Q: How does a nanobody grip a site where exposed aromatic rings, which favor burial, lie beside acidic side chains, which favor water? The target is a transcription factor zinc-finger domain-containing protein from Halodesulfovibrio spirochaetisodalis.

Target sequence: MVKYIEIEKSGQIYCSDCEQGWIKKFFLKKIKKDIFVCDECESLWFSLKGIILEQSDFFTGYLKRKGYITTEGFDDWDSILEDGDYVNFDEIKDFVEKHKIKVVVLE

Starting nanobody: QVQLQESGGGLVQAGGSLRLSCAASGNIPLYGLMGWYRQAPGKEREFVAAINVQVLTFYADSVKGRFTISRDNAKNTVYLQMNSLKPEDTAVYYCASLLLGYWGQGTQVTVSS

A: It has to cover the rings without stranding the charges. Every structure and binding verdict here comes from computation, with nothing measured. Numbering is sequential along each chain rather than an antibody scheme, and each variant is compared with the incumbent, the best design so far.

Q: Take G32N+F58N. In CDR1, G32 grazes target E40; in CDR2, binder F58 rests on target F74.

A: The variant scores below the starting design. N32 hydrogen-bonds to the target's D39 backbone and meets E40, but N58 only brushes target T70. Losing the ring contact may outweigh the new bond, though the edits are not separated.

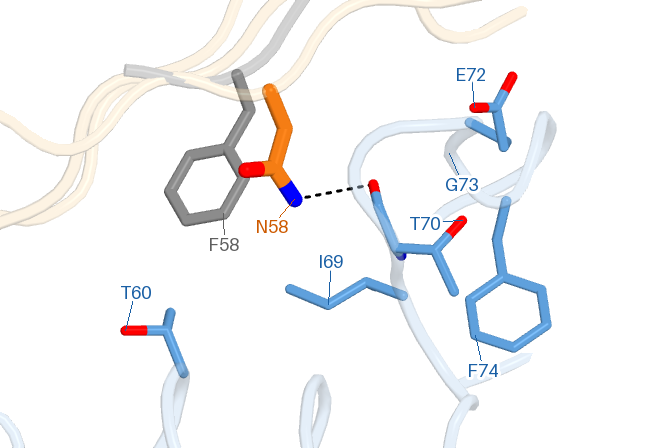
Binder edit F58N near target T70 and F74, with the old side chain gray, the new one orange and target residues blue, as in all close-ups. Only one of the repeated predictions is pictured each time, with dashes for its possible hydrogen bonds; the text goes by what most predictions agree on, which may be fewer bonds.

Q: What about L33H+Y59M? L33, in CDR1, lies against target F59, T60, F74 and W77, while CDR2's Y59 skims target T71 and G73.

A: It scores far below, with no reliable placement on the target. Polar histidine may suit that largely nonpolar patch poorly, but Y59M could contribute.

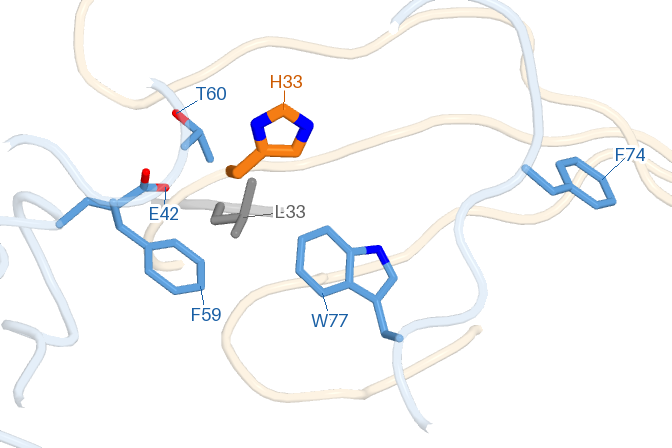
Binder edit L33H beside target F59, F74 and W77.

Q: V53A trims a CDR2 residue that touches target C41, E42 and F58 and makes a backbone hydrogen bond to E42.

A: This is predicted to improve binding and becomes the incumbent. A53 keeps C41 and the E42 bond while releasing target F58. Binder L33 leaves target F59, and binder F47 gains a backbone bond to target D75. The smaller side chain perhaps lets the nanobody settle more comfortably.

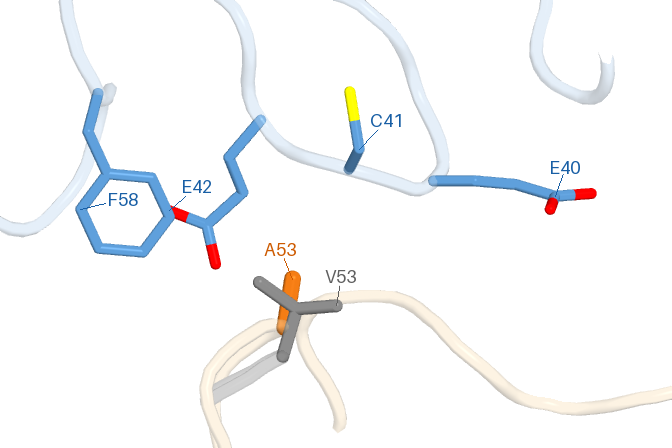
Binder edit V53A beside target C41, E42 and F58.

Q: A50M lengthens a CDR2 residue that meets target F74.

A: It scores below the incumbent. M50 reaches target W77 as well, but a network around F74 comes apart: binder L33 leaves that ring, and binder Y37 and F47 lose their hydrogen bonds to the target's F74 backbone and D75, respectively. The added bulk probably displaces F74.

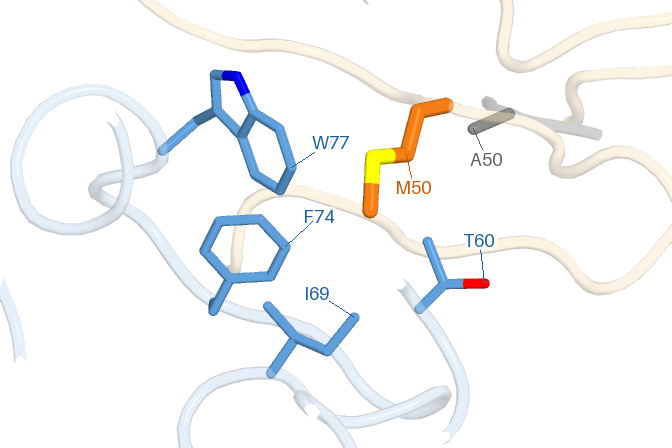
Binder edit A50M beside target F74 and W77.

Q: In CDR3, L98 touches target F74 and W77. What does L98V do?

A: It is predicted to impair binding severely. V98 retains W77 but loses F74, and the same network goes. Valine's shorter, differently branched shape seems unable to span both rings.

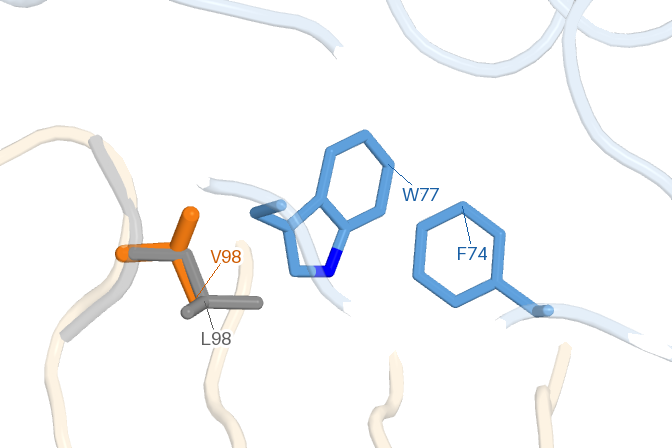
Binder edit L98V beside target F74 and W77.

Q: L99F+G101N also changes CDR3. L99 contacts target F26, D39 and F59, and its backbone bonds to target K24; G101 has no lasting contact.

A: The pair scores far below the incumbent. F99 keeps those partners and adds target V37 and E42, while N101 stays unengaged, yet the F74 network is lost. The larger ring may shift the binder, although G101N could also alter the loop.

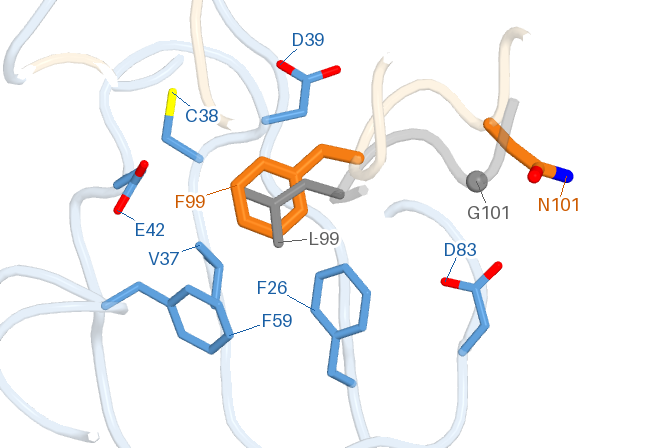
Binder edits L99F+G101N, with target F26, V37, D39 and F59.

Q: And N52Y? This CDR2 asparagine touches target F58 and hydrogen-bonds to target T60.

A: Predicted binding falls sharply, and no dependable complex emerges. Tyrosine is probably too large to reproduce asparagine's short polar link.

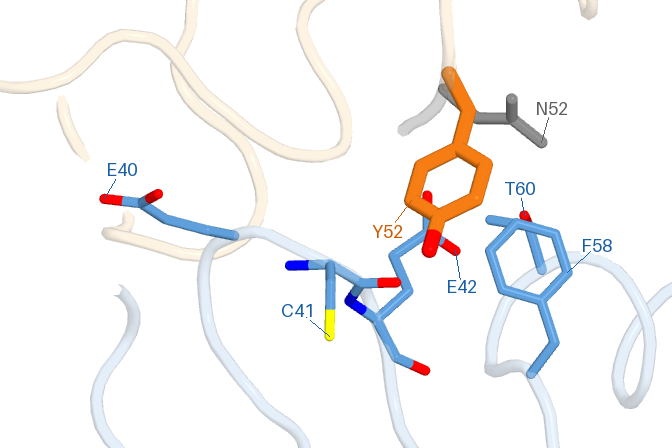
Binder edit N52Y near target F58 and T60, with the variant overlaid on the earlier design's pose.

Q: Consider A50W+A53K. A50 meets target F74; A53 touches target C41 and E42, with its backbone bond to E42.

A: This scores far below. W50 contacts target I69 and W77 instead of F74, whose network disappears. K53 only grazes target E40, C41 and E42, forming no salt bridge. Both positions seem to favor small residues, consistent with the earlier single edits.

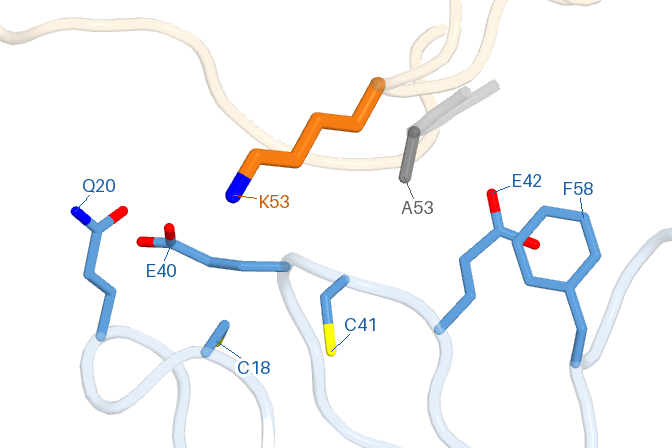
Binder edit A53K near target E40, C41 and E42.

Q: What of L33Q+L99P? L33 currently touches target T60, F74 and W77; L99 touches target F26, D39 and F59 and bonds to K24.

A: Binding is predicted to suffer greatly. The nanobody docks differently, with Q33 bonded to the target's D75 backbone and P99 against target F59 and W77. Replacing both leucines plausibly removes anchors of the earlier arrangement, and proline also constrains the loop.

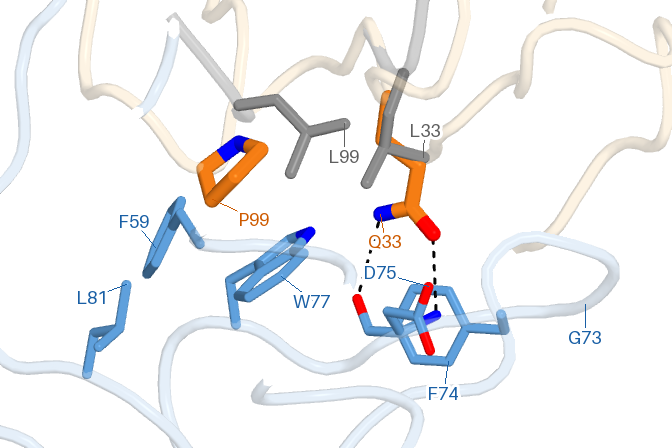
Binder edits L33Q+L99P near target F59, D75 and W77, with the old binder overlaid on the new pose.

Q: L99A alone shortens the leucine lying against target F26, D39 and F59.

A: It scores far below the incumbent, and its position on the target is uncertain. Alanine could still offer a backbone bond to target K24, so the missing nonpolar bulk is the likely cause.

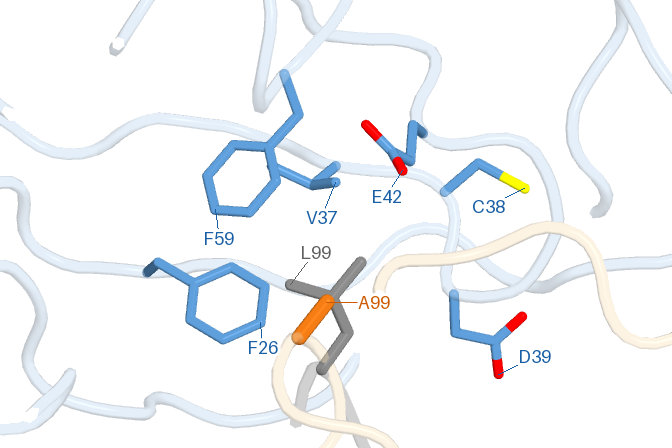
Binder edit L99A beside target F26, D39 and F59.

Q: How does L33F+F58H fare? Binder L33 touches target T60, F74 and W77, and binder F58 also touches F74.

A: It is predicted to impair binding heavily, leaving no trustworthy pose. Phenylalanine may crowd the target's rings, and histidine is a more polar partner for F74, but their effects cannot be told apart.

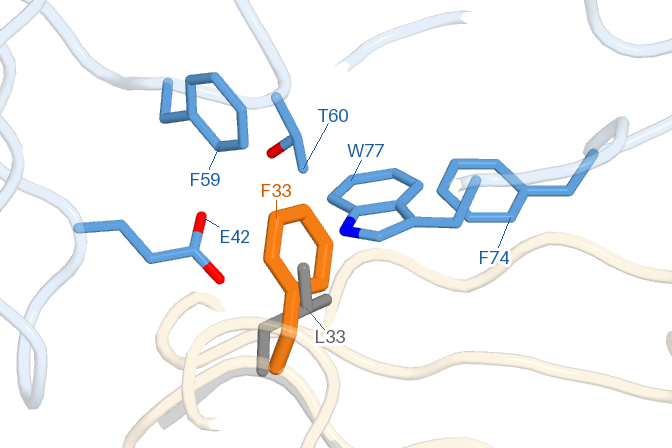
Binder edit L33F beside target T60, F74 and W77.

Q: L98I swaps the leucine contacting target F74 and W77 for its isomer.

A: The result scores far below. Like valine, I98 keeps W77 and loses F74 and its network, even though binder L33 regains target F59. With size unchanged, branching next to the backbone looks like the problem.

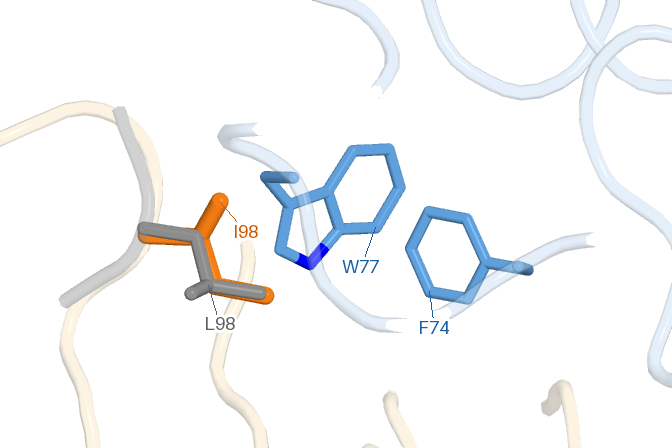
Binder edit L98I beside target F74 and W77.

Q: L33R+F58I again replaces two binder residues touching target F74, with L33 also meeting target T60 and W77.

A: A large drop in predicted binding follows, with no credible docking. Burying arginine's charge there is probably costly, and F58I removes a ring as well.

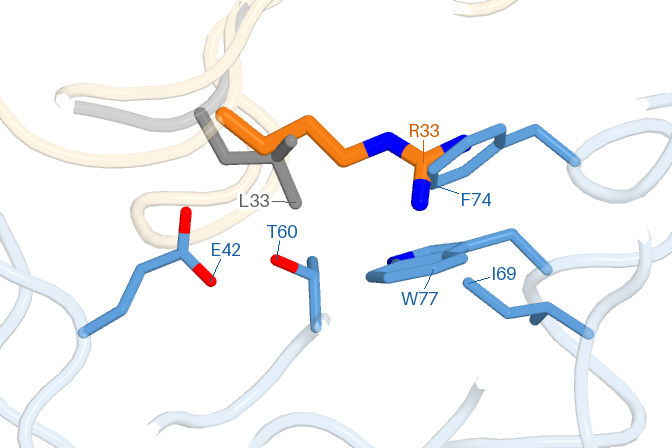
Binder edit L33R near target T60, F74 and W77, with the variant overlaid on the earlier design's pose.

Q: What about G32R+L100D? G32 lightly touches target D39 and E40, and CDR3's L100 rests against D39.

A: The variant scores far below. R32 forms salt bridges with both acids, but D100 brings negative charge close to D39, and binder A53 loses its hold on target C41 and its bond to E42. Repulsion, a displaced CDR2, or both may outweigh the bridges.

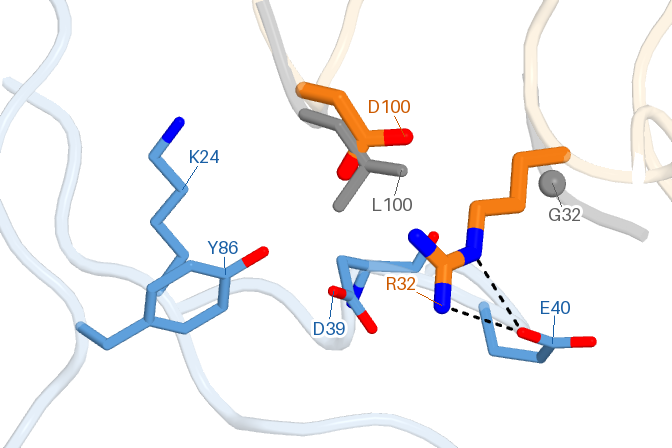
Binder edits G32R+L100D near target D39 and E40.

Q: And P29R+L100K? P29, in CDR1, has no persistent target contact, while L100 lies against target D39.

A: This scores above the incumbent and replaces it. R29 hydrogen-bonds to target Q20; K100 keeps D39 and forms a salt bridge with target E40. Positive charge plausibly suits this acidic loop, though neither edit can take sole credit.

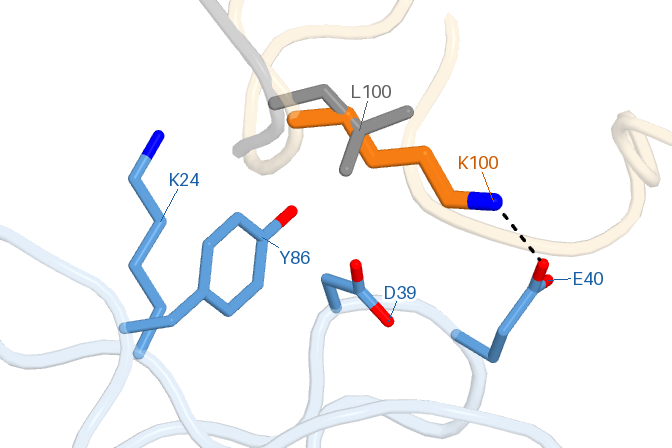
Binder edit L100K beside target D39 and E40.

Q: Q54R+F58Y changes CDR2, where Q54 touches target F58 and the binder's own F58 touches target F74.

A: The pair is predicted to improve binding, so it is carried forward. R54 still meets target F58, and Y58 keeps F74 while adding target T71. The extended ring contact may help, as may extra positive charge near an acidic target.

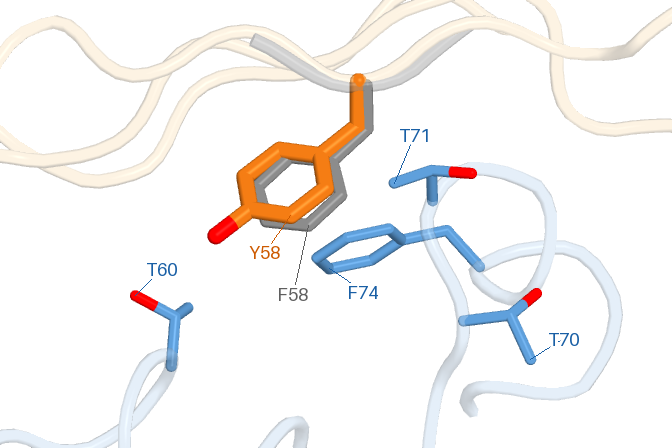
Binder edit F58Y beside target T71 and F74.

Q: What does L33Q do by itself? In this incumbent, L33 contacts target F59, T60, F74 and W77.

A: It scores below. Q33 leaves that patch and only skims target E40 and E42. Despite new hydrogen bonds elsewhere, binder F47 loses target F74 and binder N52 loses its bond to target T60. This supports a need for leucine's nonpolar fit.

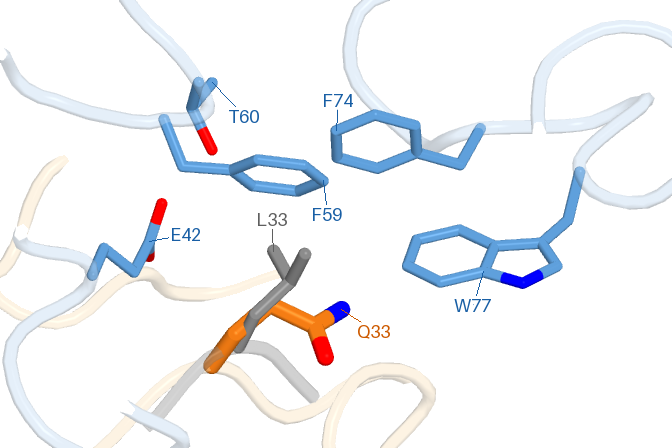
Binder edit L33Q near target E42, F59, F74 and W77.

Q: And L99I? L99 now touches target F26, V37, D39, F59 and W77, with its backbone bonded to K24.

A: It scores about level with the incumbent, which stays. I99 trades target W77 for E42 and retains the rest. This position apparently tolerates either branching pattern at leucine's size.

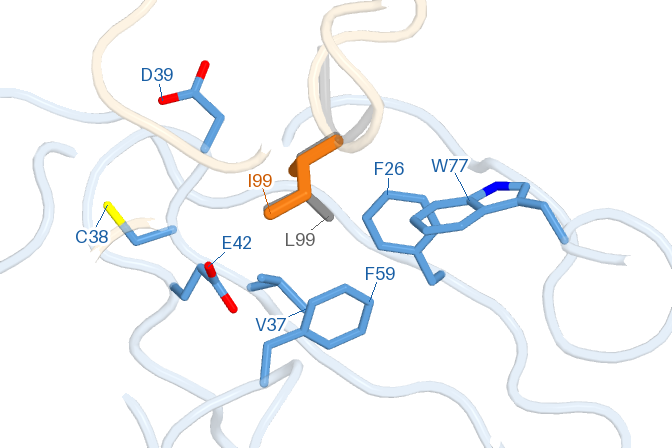
Binder edit L99I beside target F26, V37, D39 and F59.

Q: Which design comes out best overall?

A: The one carrying P29R+V53A+Q54R+F58Y+L100K. It scores far above the start, with a confidently predicted interface.

Final sequence: QVQLQESGGGLVQAGGSLRLSCAASGNIRLYGLMGWYRQAPGKEREFVAAINARVLTYYADSVKGRFTISRDNAKNTVYLQMNSLKPEDTAVYYCASLLKGYWGQGTQVTVSS

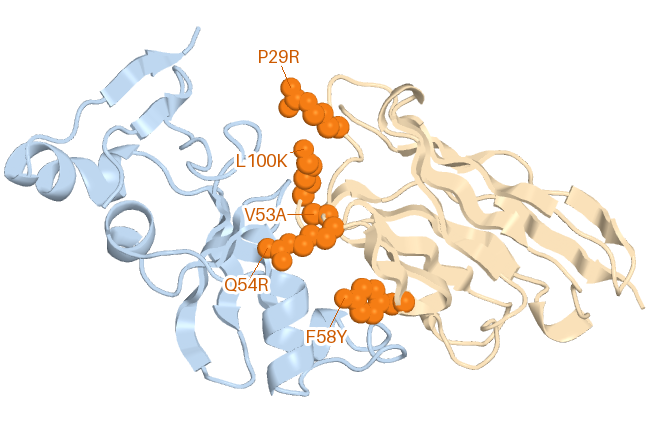
The whole final complex, with the target pale blue, the binder pale orange and side chains that differ from the start as orange spheres.

Q: So what does this target want from a binder?

A: The predictions favor a closely fitted nonpolar center: leucines at binder 33 and 98 against target F74 and W77, and leucine or isoleucine at 99 against target F26, V37 and F59. They favor small alanines at binder 50 and 53, and asparagine at 52 for its bond to target T60.

On the evidence of paired edits, they also favor tyrosine or phenylalanine at binder 58 and positive residues at 29, 54 and 100, with K100 bridging target D39 and E40 in the final model.

They disfavor polar residues at binder 33, bulk at 50 or 52, valine or isoleucine at 98, alanine at 99, and probably an acid at 100. Here, new contacts generally fail to compensate for disturbing the modelled fit around target F74.